Editing an antibody Fv against a VapC family toxin

The target is a type II toxin-antitoxin system VapC family toxin from Nostocales: MSDERLFLDTVFIQALLNKRDQYHALARAFLPRVRAAAEVWVTEAVLVEVGNALSAVNRPTAVQFIQQCYNTANLKVVAVDTLLLNRALQLYSDSYLAPLWINHKLVKKSVKL

The starting Fv, numbered sequentially along each chain: VH: QVQLVQSGAEVKKPGSSVKVSCKASGGSFRLSSFSWVRQAPGQGLEWMGSIFLLDGKINYAQKFQGRVTITADESTSTAYMELSSLRSEDTAVYYCARLGLFPGHHWGQGTLVTVSS VL: DIQMTQSPSSVSASVGDRVTITCRASQGIGYNLNWYQQKPGKAPKLLIYAASKLESGVPSRFSGSGSGTDFTLTISSLQPEDFATYYCQQGPYTWTFGQGTKVEIK

Backbone model:
């Protein structure tokens, strides 16, 4: 059994769900590795970002993907609560170049992966 | 509760075509792939091709390239496989299988196609 | 095309026996290997996906192992309902099945 623990970020999901993305073929080729991973994680912040990014391109696909994430036993959806958001704001405030977003680095520290 | 219901058995003459349907219920149709697999009497499983609905890409087994056409209709949640220029060795049970974006396969009940003079 | 070579072609076994079936890919396929059980007149049933992951509802006496080119399905204690034909399969983008292994009562 694979020991990998993977976080699905917005870039990967957008590439997978938008066939016109320049990285679509690479995202699709990575999908078997996601299926084989011991744990797969996504945050609700990432899911919202995906919904917004696909609004004009493929809104129904974004809806189905997000709904499926909540119905998939081996995919863990991490809620964004005030504690996680405040930690993200602290890192954003302490960095000149980091955008304000919640990613696997923040979740990993909070969940002790 | 994903279910796949296939069209009924058919008897065909050599040289004709057959189109088998696979109606899906439940799950996310547009996030799925549908694969067609056949099994001749007493034989093993043979993949014919797959359609990936997310981007519309179709892969055909080389043996069937030029004779098989795989399509899907999202409005009816139905996948199709058409095999042309039928021969007696095409007598088989034809299965559809559905793979979602994440693990789990669902199989149709199979469709017997008999090719005889 | 990736070729899948399955062995043995048949196994004669008794209830309670440990049964091992092997599958070899002609080139590396990582963990992209499934195992199916098929009974006469029925569609194939997925047992193992991603080489070693148990499908929901499949008894724990079934296990899969391997990666790359060499894969194994093990039935730790054969039950009466396990007499069937077993197939390995690489995928998901193109599929290749092994020839099948018939497990029959001794």
């Amino acid at each position: 059994m694979s020991d990998e623990r993977l976080f699905l970020d917005t870039v990967f999901i957008q590439a997978l769900l938008n066939k016109r993305d320049q990285y679509h073929a690479l995202a699709r080729a990575f999908l078997p590795r996601v299926r084989a991973a011991a744990e797969v994680w996504v945050t609700e912040a990432v899911l919202v970002e995906v919904g917004n990014a696909l609004s004009a391109v493929n809104r129904p696909t974004a809806v189905q993907f997000i709904q499926q994430c909540y119905n998939t036993a081996n995919l863990k959806v991490v809620a964004v609560d005030t504690l996680l958001l405040n930690r993200a704001l602290q890192l954003y405030s302490d960095s000149y170049l980091a955008p304000l977003w919640i990613n696997h680095k923040l979740v990993k520290k909070s969940v002790k992966l | 509760q994903v279910q796949l219901v296939q069209s009924g058995a058919e008897v065909k003459k050599p040289g004709s075509s057959v189109k088998v349907s696979c109606k899906a219920s439940g799950g996310s149709f547009r996030l799925s792939s549908f694969s067609w697999v056949r099994q001749a009497p007493g034989q093993g499983l043979e993949w014919m091709g797959s359609i990936f609905l997310l981007d519309g890409k179709i892969n055909y087994a080389q043996k069937f390239q030029g004779r098989v056409t795989i399509t899907a209709d999202e409005s009816t949640s139905t996948a199709y496989m058409e095999l042309s220029s039928l021969r007696s060795e095409d007598t088989a049970v034809y299965y559809c299988a559905r793979l979602g974006l994440f693990p789990g396969h669902h199989w149709g009940q199979g469709t017997l196609v008999t090719v005889s003079s | 095309d990736i070729q899948m070579t399955q062995s043995p072609s048949s196994v004669s076994a008794s209830v309670g026996d440990r049964v091992t079936i092997t599958c070899r890919a002609s080139q590396g396929i990582g963990y992209n290997l499934n195992w199916y059980q098929q009974k006469p007149g029925k569609a194939p049933k997925l047992l193992i996906y991603a080489a070693s992951k148990l499908e929901s509802g499949v008894p724990s006496r079934f296990s899969g192992s391997g990666s790359g080119t060499d894969f194994t399905l093990t039935i730790s204690s054969l039950q009466p309902e396990d007499f069937a034909t077993y197939y390995c399969q690489q995928g998901p983008y193109t599929w290749t099945f092994g020839q099948g292994t018939k497990v029959e009562i001794k």

All structures and binding effects here are computed predictions, not measurements.

The first variant puts tyrosine in place of heavy-chain Arg30, which hydrogen-bonds to target Asn58 and Thr61, and valine in place of heavy-chain Gly100, whose backbone bonds to target Arg35. It is predicted to bind far worse and yields no reliable complex. Lost hydrogen bonds or crowding by valine could be responsible.

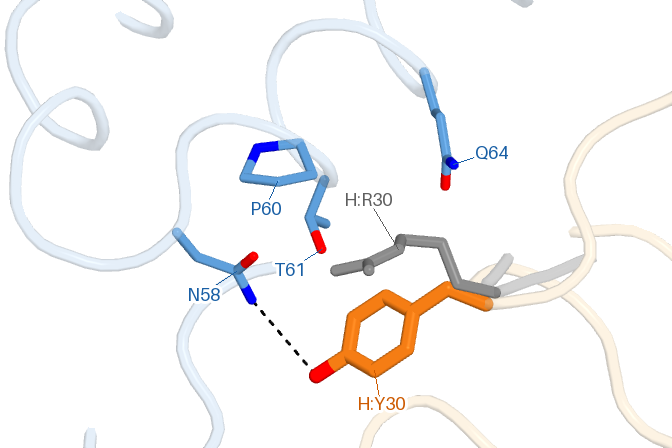
Tyrosine in place of heavy-chain Arg30 near target Asn58, Thr61 and Gln64, with the old side chain gray, the new orange and the target blue. These views use one predicted model apiece and draw its polar contacts as dashes; only those that persist from model to model count as bonds in the text.

Next, serine replaces heavy-chain Phe29, which grazes target Gln64; methionine replaces heavy-chain Leu54, against target Leu16 and Leu17; and phenylalanine replaces light-chain Ala50, against target Ala36. These edits are predicted to diminish binding sharply, leaving the pose uncertain. Phe29 may support its own loop, and a ring may not fit at position 50.

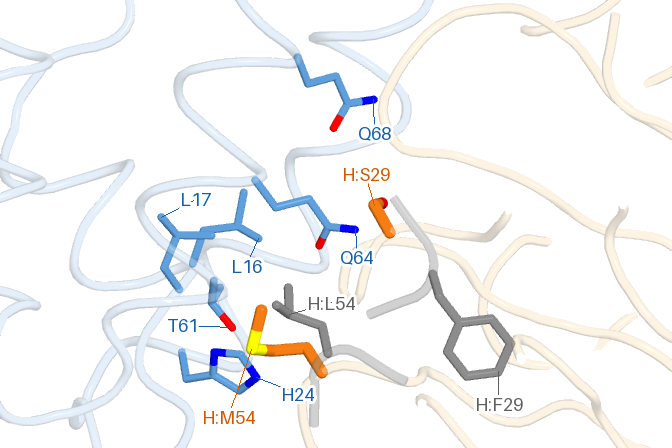
Heavy-chain Met54 and Ser29 with target Leu16, Leu17 and Gln64.

Now glutamate goes in place of heavy-chain Lys57, beside target Arg28. In the light chain, aspartate replaces Pro92, which touches target Pro32, and phenylalanine replaces Tyr93, which touches Arg28 and Pro32 and bonds to the Arg28 backbone. This variant is predicted to bind far better and becomes the parent sequence. Glu57 forms a salt bridge with Arg28 and Asp92 forms one with target Arg35, while Phe93 loses the hydrogen bond. Matching the arginines with acids probably helps, though no edit is isolated.

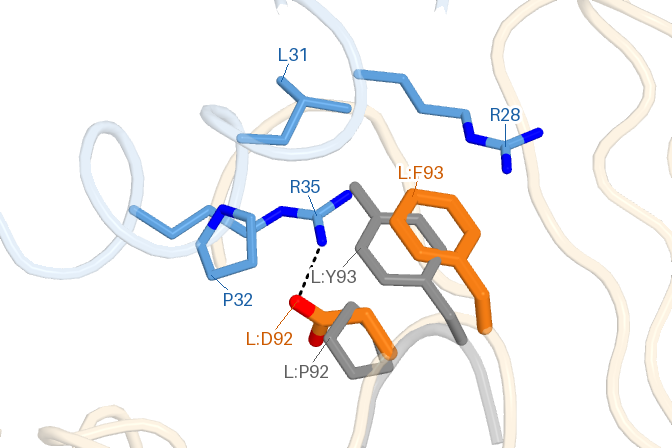
Light-chain Phe93 and Asp92 with target Arg28, Pro32 and Arg35.

In the heavy chain, isoleucine replaces Leu53, which has no lasting target contact, and phenylalanine replaces Leu101, which touches target Phe65 and bonds through its backbone to Arg35. The pair is predicted to boost binding and is carried forward. Ile53 stays off the target, while Phe101 keeps those contacts and reaches target Leu16 and Leu31. Neighbouring heavy-chain Phe102 gains target Leu8 and Val34. Fuller hydrophobic packing plausibly outweighs the loss of the Glu57 salt bridge.

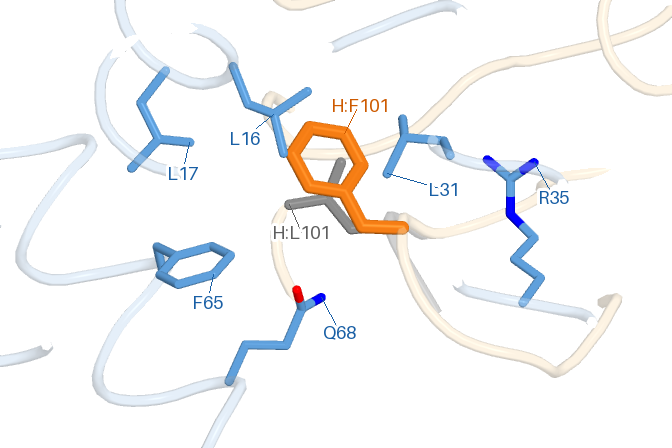
Heavy-chain Phe101 with target Leu16, Leu31, Arg35 and Phe65.

Aspartate then replaces both heavy-chain Glu57, resting against target Arg28, and light-chain Asn32, which has no consistent contact. Predicted binding is about the same, so the parent sequence stays. Asp57 restores the salt bridge and Asp32 brushes target Pro32, but heavy-chain Phe102 loses target Leu8 and Val34, so gains and losses may cancel.

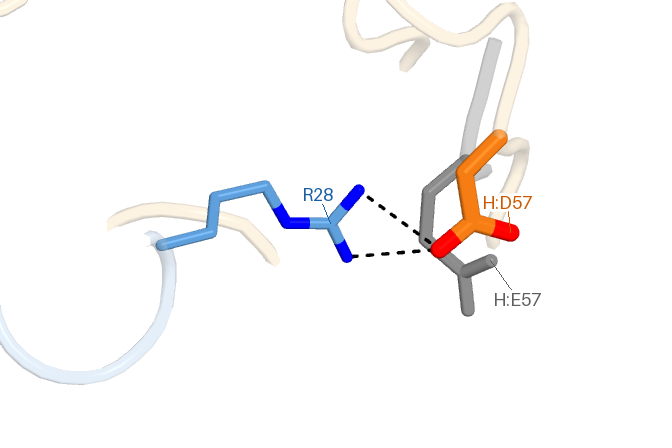
Aspartate in place of heavy-chain Glu57 beside target Arg28.

Another variant pairs aspartate in place of heavy-chain Glu57, by target Arg28, with glutamine in place of light-chain Glu55, which makes no regular contact. It is predicted to bind about as well and is not kept. Gln55 stays clear of the target and Asp57 again bridges to Arg28, suggesting that this bridge alone adds little.

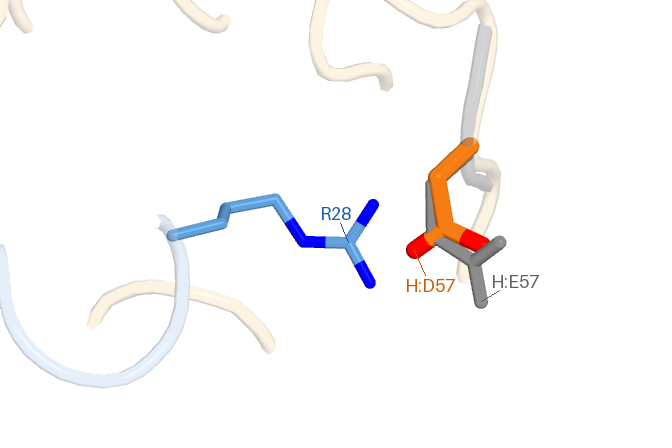
Heavy-chain Asp57 with target Arg28.

The aspartates in place of heavy-chain Glu57 and light-chain Asn32 return, now with threonines in place of heavy-chain Pro103, which lies against target Arg35, and His105, which is off the interface. This combination is predicted to bind better and becomes the parent sequence. Asp57 bridges to target Arg28, Asp32 meets Pro32, Thr103 only skims Arg35, and Thr105 makes no lasting contact. Light-chain Tyr31 gains target Ala36, and light-chain Lys53 bonds to the Arg35 backbone. Since the aspartates were neutral by themselves, the threonines probably matter, perhaps by reshaping CDR-H3.

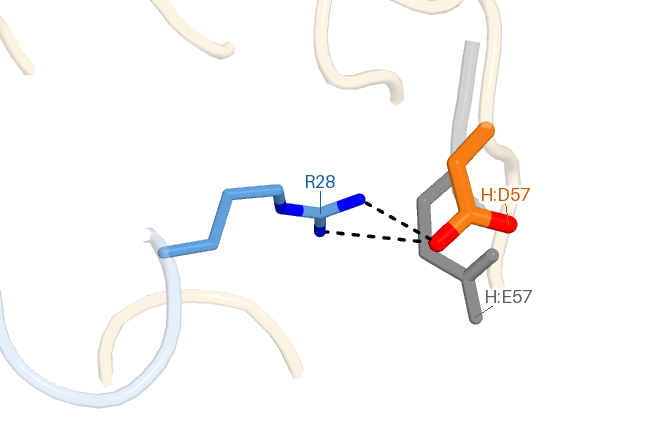
Aspartate in place of heavy-chain Glu57, shown with target Arg28.

Arginine next replaces heavy-chain Phe101, against target Leu16 and Leu31. In the light chain, isoleucine replaces Tyr31, which covers target Met1, Ser2 and Ala36, and tryptophans replace Lys53, bonded to the Arg35 and Ala37 backbone, and Asp92, paired with Arg35. The set is predicted to diminish binding greatly, with no dependable pose, and is dropped. Placing a charge among leucines while removing a salt bridge is a likely cause.

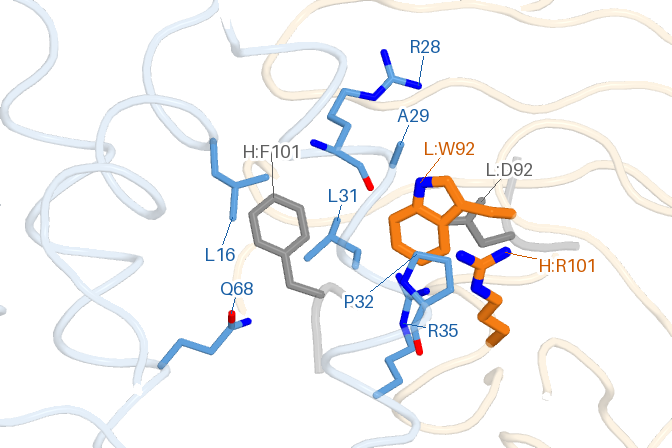
Heavy-chain Arg101 and light-chain Trp92 laid onto the earlier pose, near target Leu16, Leu31, Pro32 and Arg35.

In the heavy chain, isoleucine goes in place of Asp55, which touches target Lys19, hydrogen-bonds to His24 and forms a salt bridge with Arg28, and leucine goes in place of Thr103, at the edge of Arg35. The variant is predicted to bind much worse and cannot be placed with confidence. Isoleucine can replace none of those polar bonds, although Leu103 may share the blame.

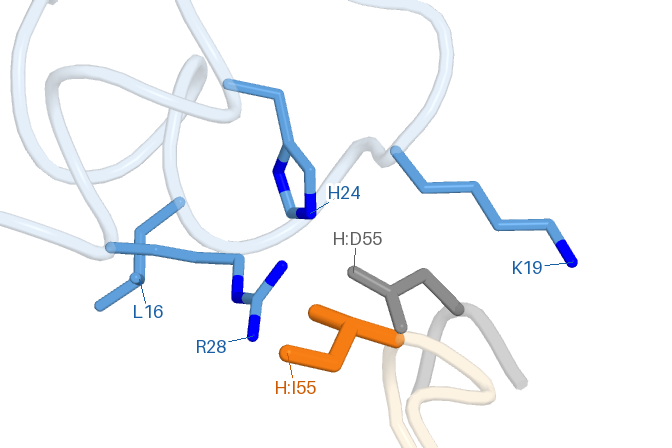
Isoleucine in place of heavy-chain Asp55 near target Lys19, His24 and Arg28.

Isoleucine then replaces heavy-chain Leu99, against target Arg35, and asparagine replaces light-chain Tyr31, over target Met1, Ser2 and Ala36. These edits are predicted to diminish binding. Ile99 keeps its contact, but Asn31 hardly reaches Met1 and Ala36, and light-chain Asp32 loses target Pro32. The smaller side chain probably covers this surface less well than a ring.

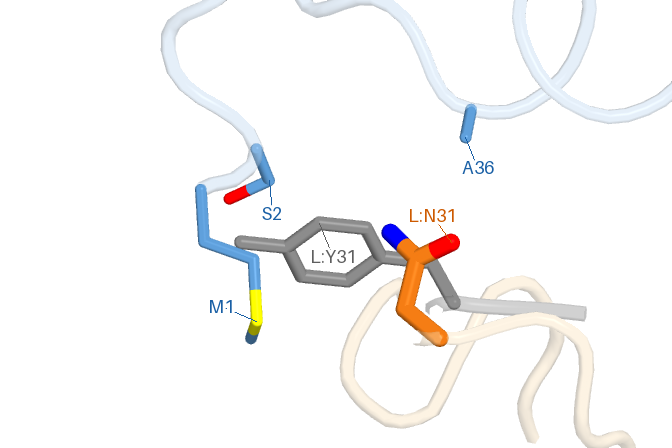
Asparagine in place of light-chain Tyr31 with target Met1, Ser2 and Ala36.

In the light chain, tryptophan replaces Lys53, which bonds to the backbone of target Arg35 and Ala37, and arginine replaces Asp92, the salt-bridge partner of Arg35. The result is predicted to bind worse. Trp53 finds target Met1, Ala36 and Ala38 and bonds to the Ala36 backbone, whereas Arg92 has no steady contact left. Repulsion from Arg35 is a reasonable explanation.

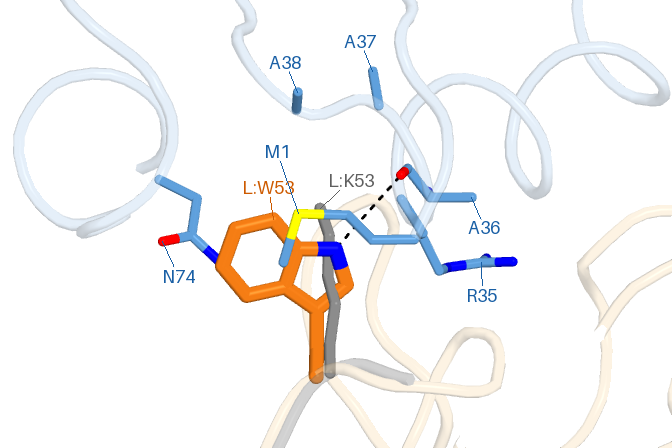
Tryptophan in place of light-chain Lys53 near target Met1, Arg35, Ala36, Ala37 and Ala38.

The following variant has tyrosine in place of heavy-chain Leu31, which touches target Gln64, Phe65 and Gln68, and aspartate in place of heavy-chain Leu54, against target Leu17. Glutamates replace heavy-chain Asp57 and light-chain Asp92, paired with target Arg28 and Arg35 respectively. It is predicted to bind far worse. Glu92 keeps its bridge, but Asp54 abandons Leu17 for Arg28 and Glu57 loses contact. Tyr31 shifts to Leu17 and Phe65, while heavy-chain Ser28 and Arg30 lose their hydrogen bonds to target Gln64 and Thr61. The bulkier ring may displace CDR-H1.

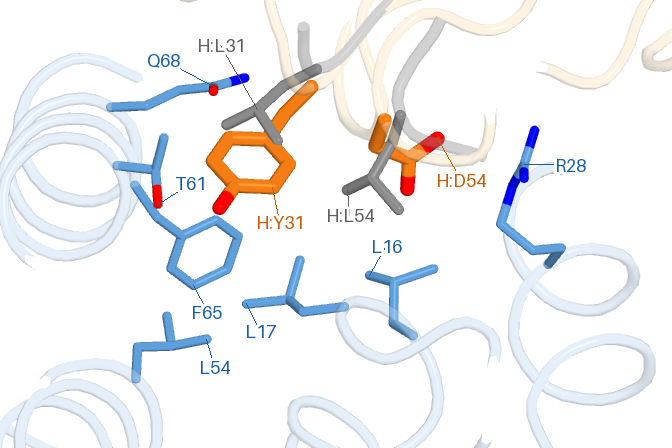
Heavy-chain Tyr31 and Asp54 with target Leu17, Arg28 and Phe65.

Heavy-chain Leu31, by target Gln64, Phe65 and Gln68, now becomes histidine. In the same chain, tyrosine replaces Phe52, against target Arg28 and Leu31, and glutamate replaces Asp57, paired with Arg28. Together they are predicted to diminish binding. Glu57 keeps the bridge, Tyr52 loses target Leu31, and His31 bonds to target Thr61. Heavy-chain Ser28 and Arg30 again lose their hydrogen bonds, which supports the idea that a ring at position 31 disturbs this loop.

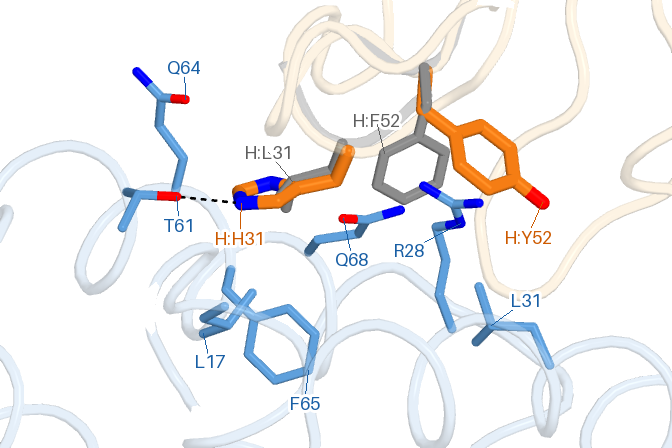
Heavy-chain His31 and Tyr52 with target Arg28, Leu31, Thr61, Gln64 and Phe65.

Histidine next goes in place of heavy-chain Phe101, against target Leu16 and Leu31. In the light chain, phenylalanine replaces Tyr31, over target Met1, Ser2 and Ala36, and asparagine replaces Tyr49, which hydrogen-bonds to Asn74. This variant is predicted to bind worse. His101 and Phe31 keep their contacts, but Asn49 no longer reaches the target. The lost bond and a more polar ring among the leucines may both contribute.

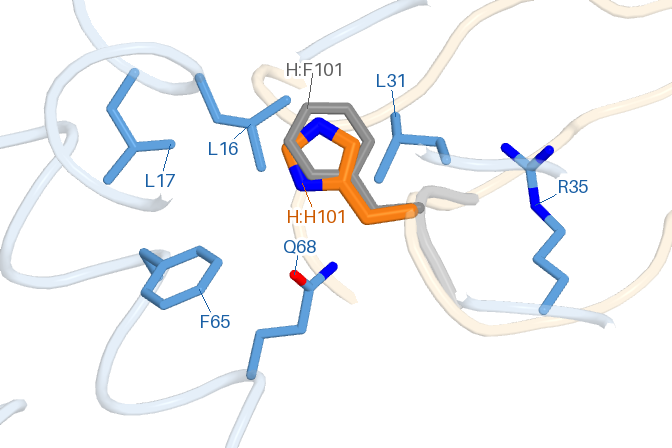
Histidine in place of heavy-chain Phe101 with target Leu16, Leu31 and Arg35.

In the heavy chain, serine replaces Asp55, by target Lys19, His24 and Arg28, and glutamate replaces Gly100, backbone-bonded to Arg35. In the light chain, glutamine replaces Tyr31, over target Met1, Ser2 and Ala36, and isoleucine replaces Asp32, against Pro32. The edits are predicted to diminish binding. Glu100 keeps the backbone bond without adding a salt bridge, Ile32 still meets Pro32, and Gln31 loses Met1. Ser55 retains only a hydrogen bond to Arg28, again suggesting that this basic patch prefers an acid.

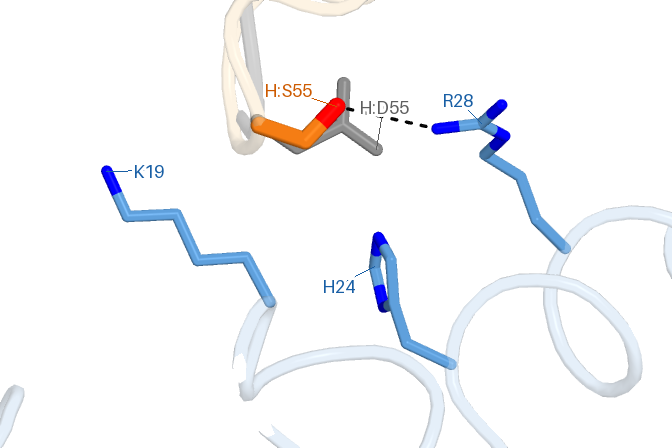
Serine in place of heavy-chain Asp55 with target Lys19, His24 and Arg28.

The best design overall is the parent sequence from the variant that introduced the threonines. It carries heavy-chain Ile53, Asp57, Phe101, Thr103 and Thr105 with light-chain Asp32, Asp92 and Phe93, has a confidently modelled interface, and is predicted to bind far better than the start.

Its sequence is: VH: QVQLVQSGAEVKKPGSSVKVSCKASGGSFRLSSFSWVRQAPGQGLEWMGSIFILDGDINYAQKFQGRVTITADESTSTAYMELSSLRSEDTAVYYCARLGFFTGTHWGQGTLVTVSS VL: DIQMTQSPSSVSASVGDRVTITCRASQGIGYDLNWYQQKPGKAPKLLIYAASKLESGVPSRFSGSGSGTDFTLTISSLQPEDFATYYCQQGDFTWTFGQGTKVEIK

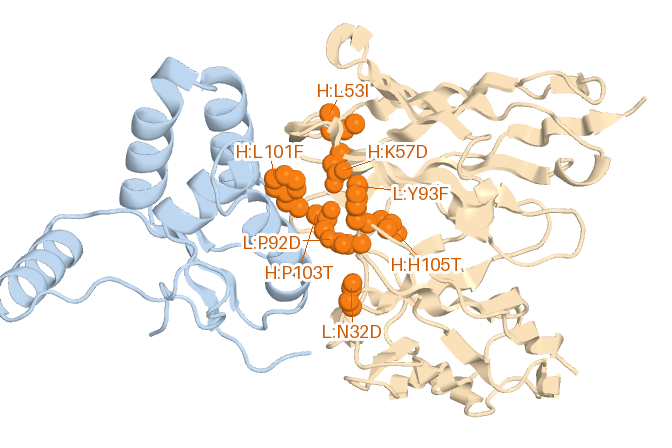
The final complex, with the target pale blue, the binder pale orange and the changed side chains as orange spheres.

The predictions favor a hydrophobic core flanked by acids. Heavy-chain Phe101 and Phe102 cover target Leu8, Leu16, Leu31, Val34, Phe65 and Leu75, supported by heavy-chain Leu31, Phe52 and Leu54. Acids at heavy-chain 55 and 57 meet target Arg28, while light-chain Asp92 and the CDR-H3 backbone hold Arg35. At the rim, the favored residues are an aromatic at light-chain 31 and hydrogen-bonding side chains such as heavy-chain Arg30 and light-chain Tyr49 and Lys53.

Variants fare worse in the predictions when they remove the acid at heavy-chain 55 or light-chain 92, put a polar or charged residue at heavy-chain 101, or put a ring at heavy-chain 31. Because every variant combines edits, these single-position preferences remain inferences.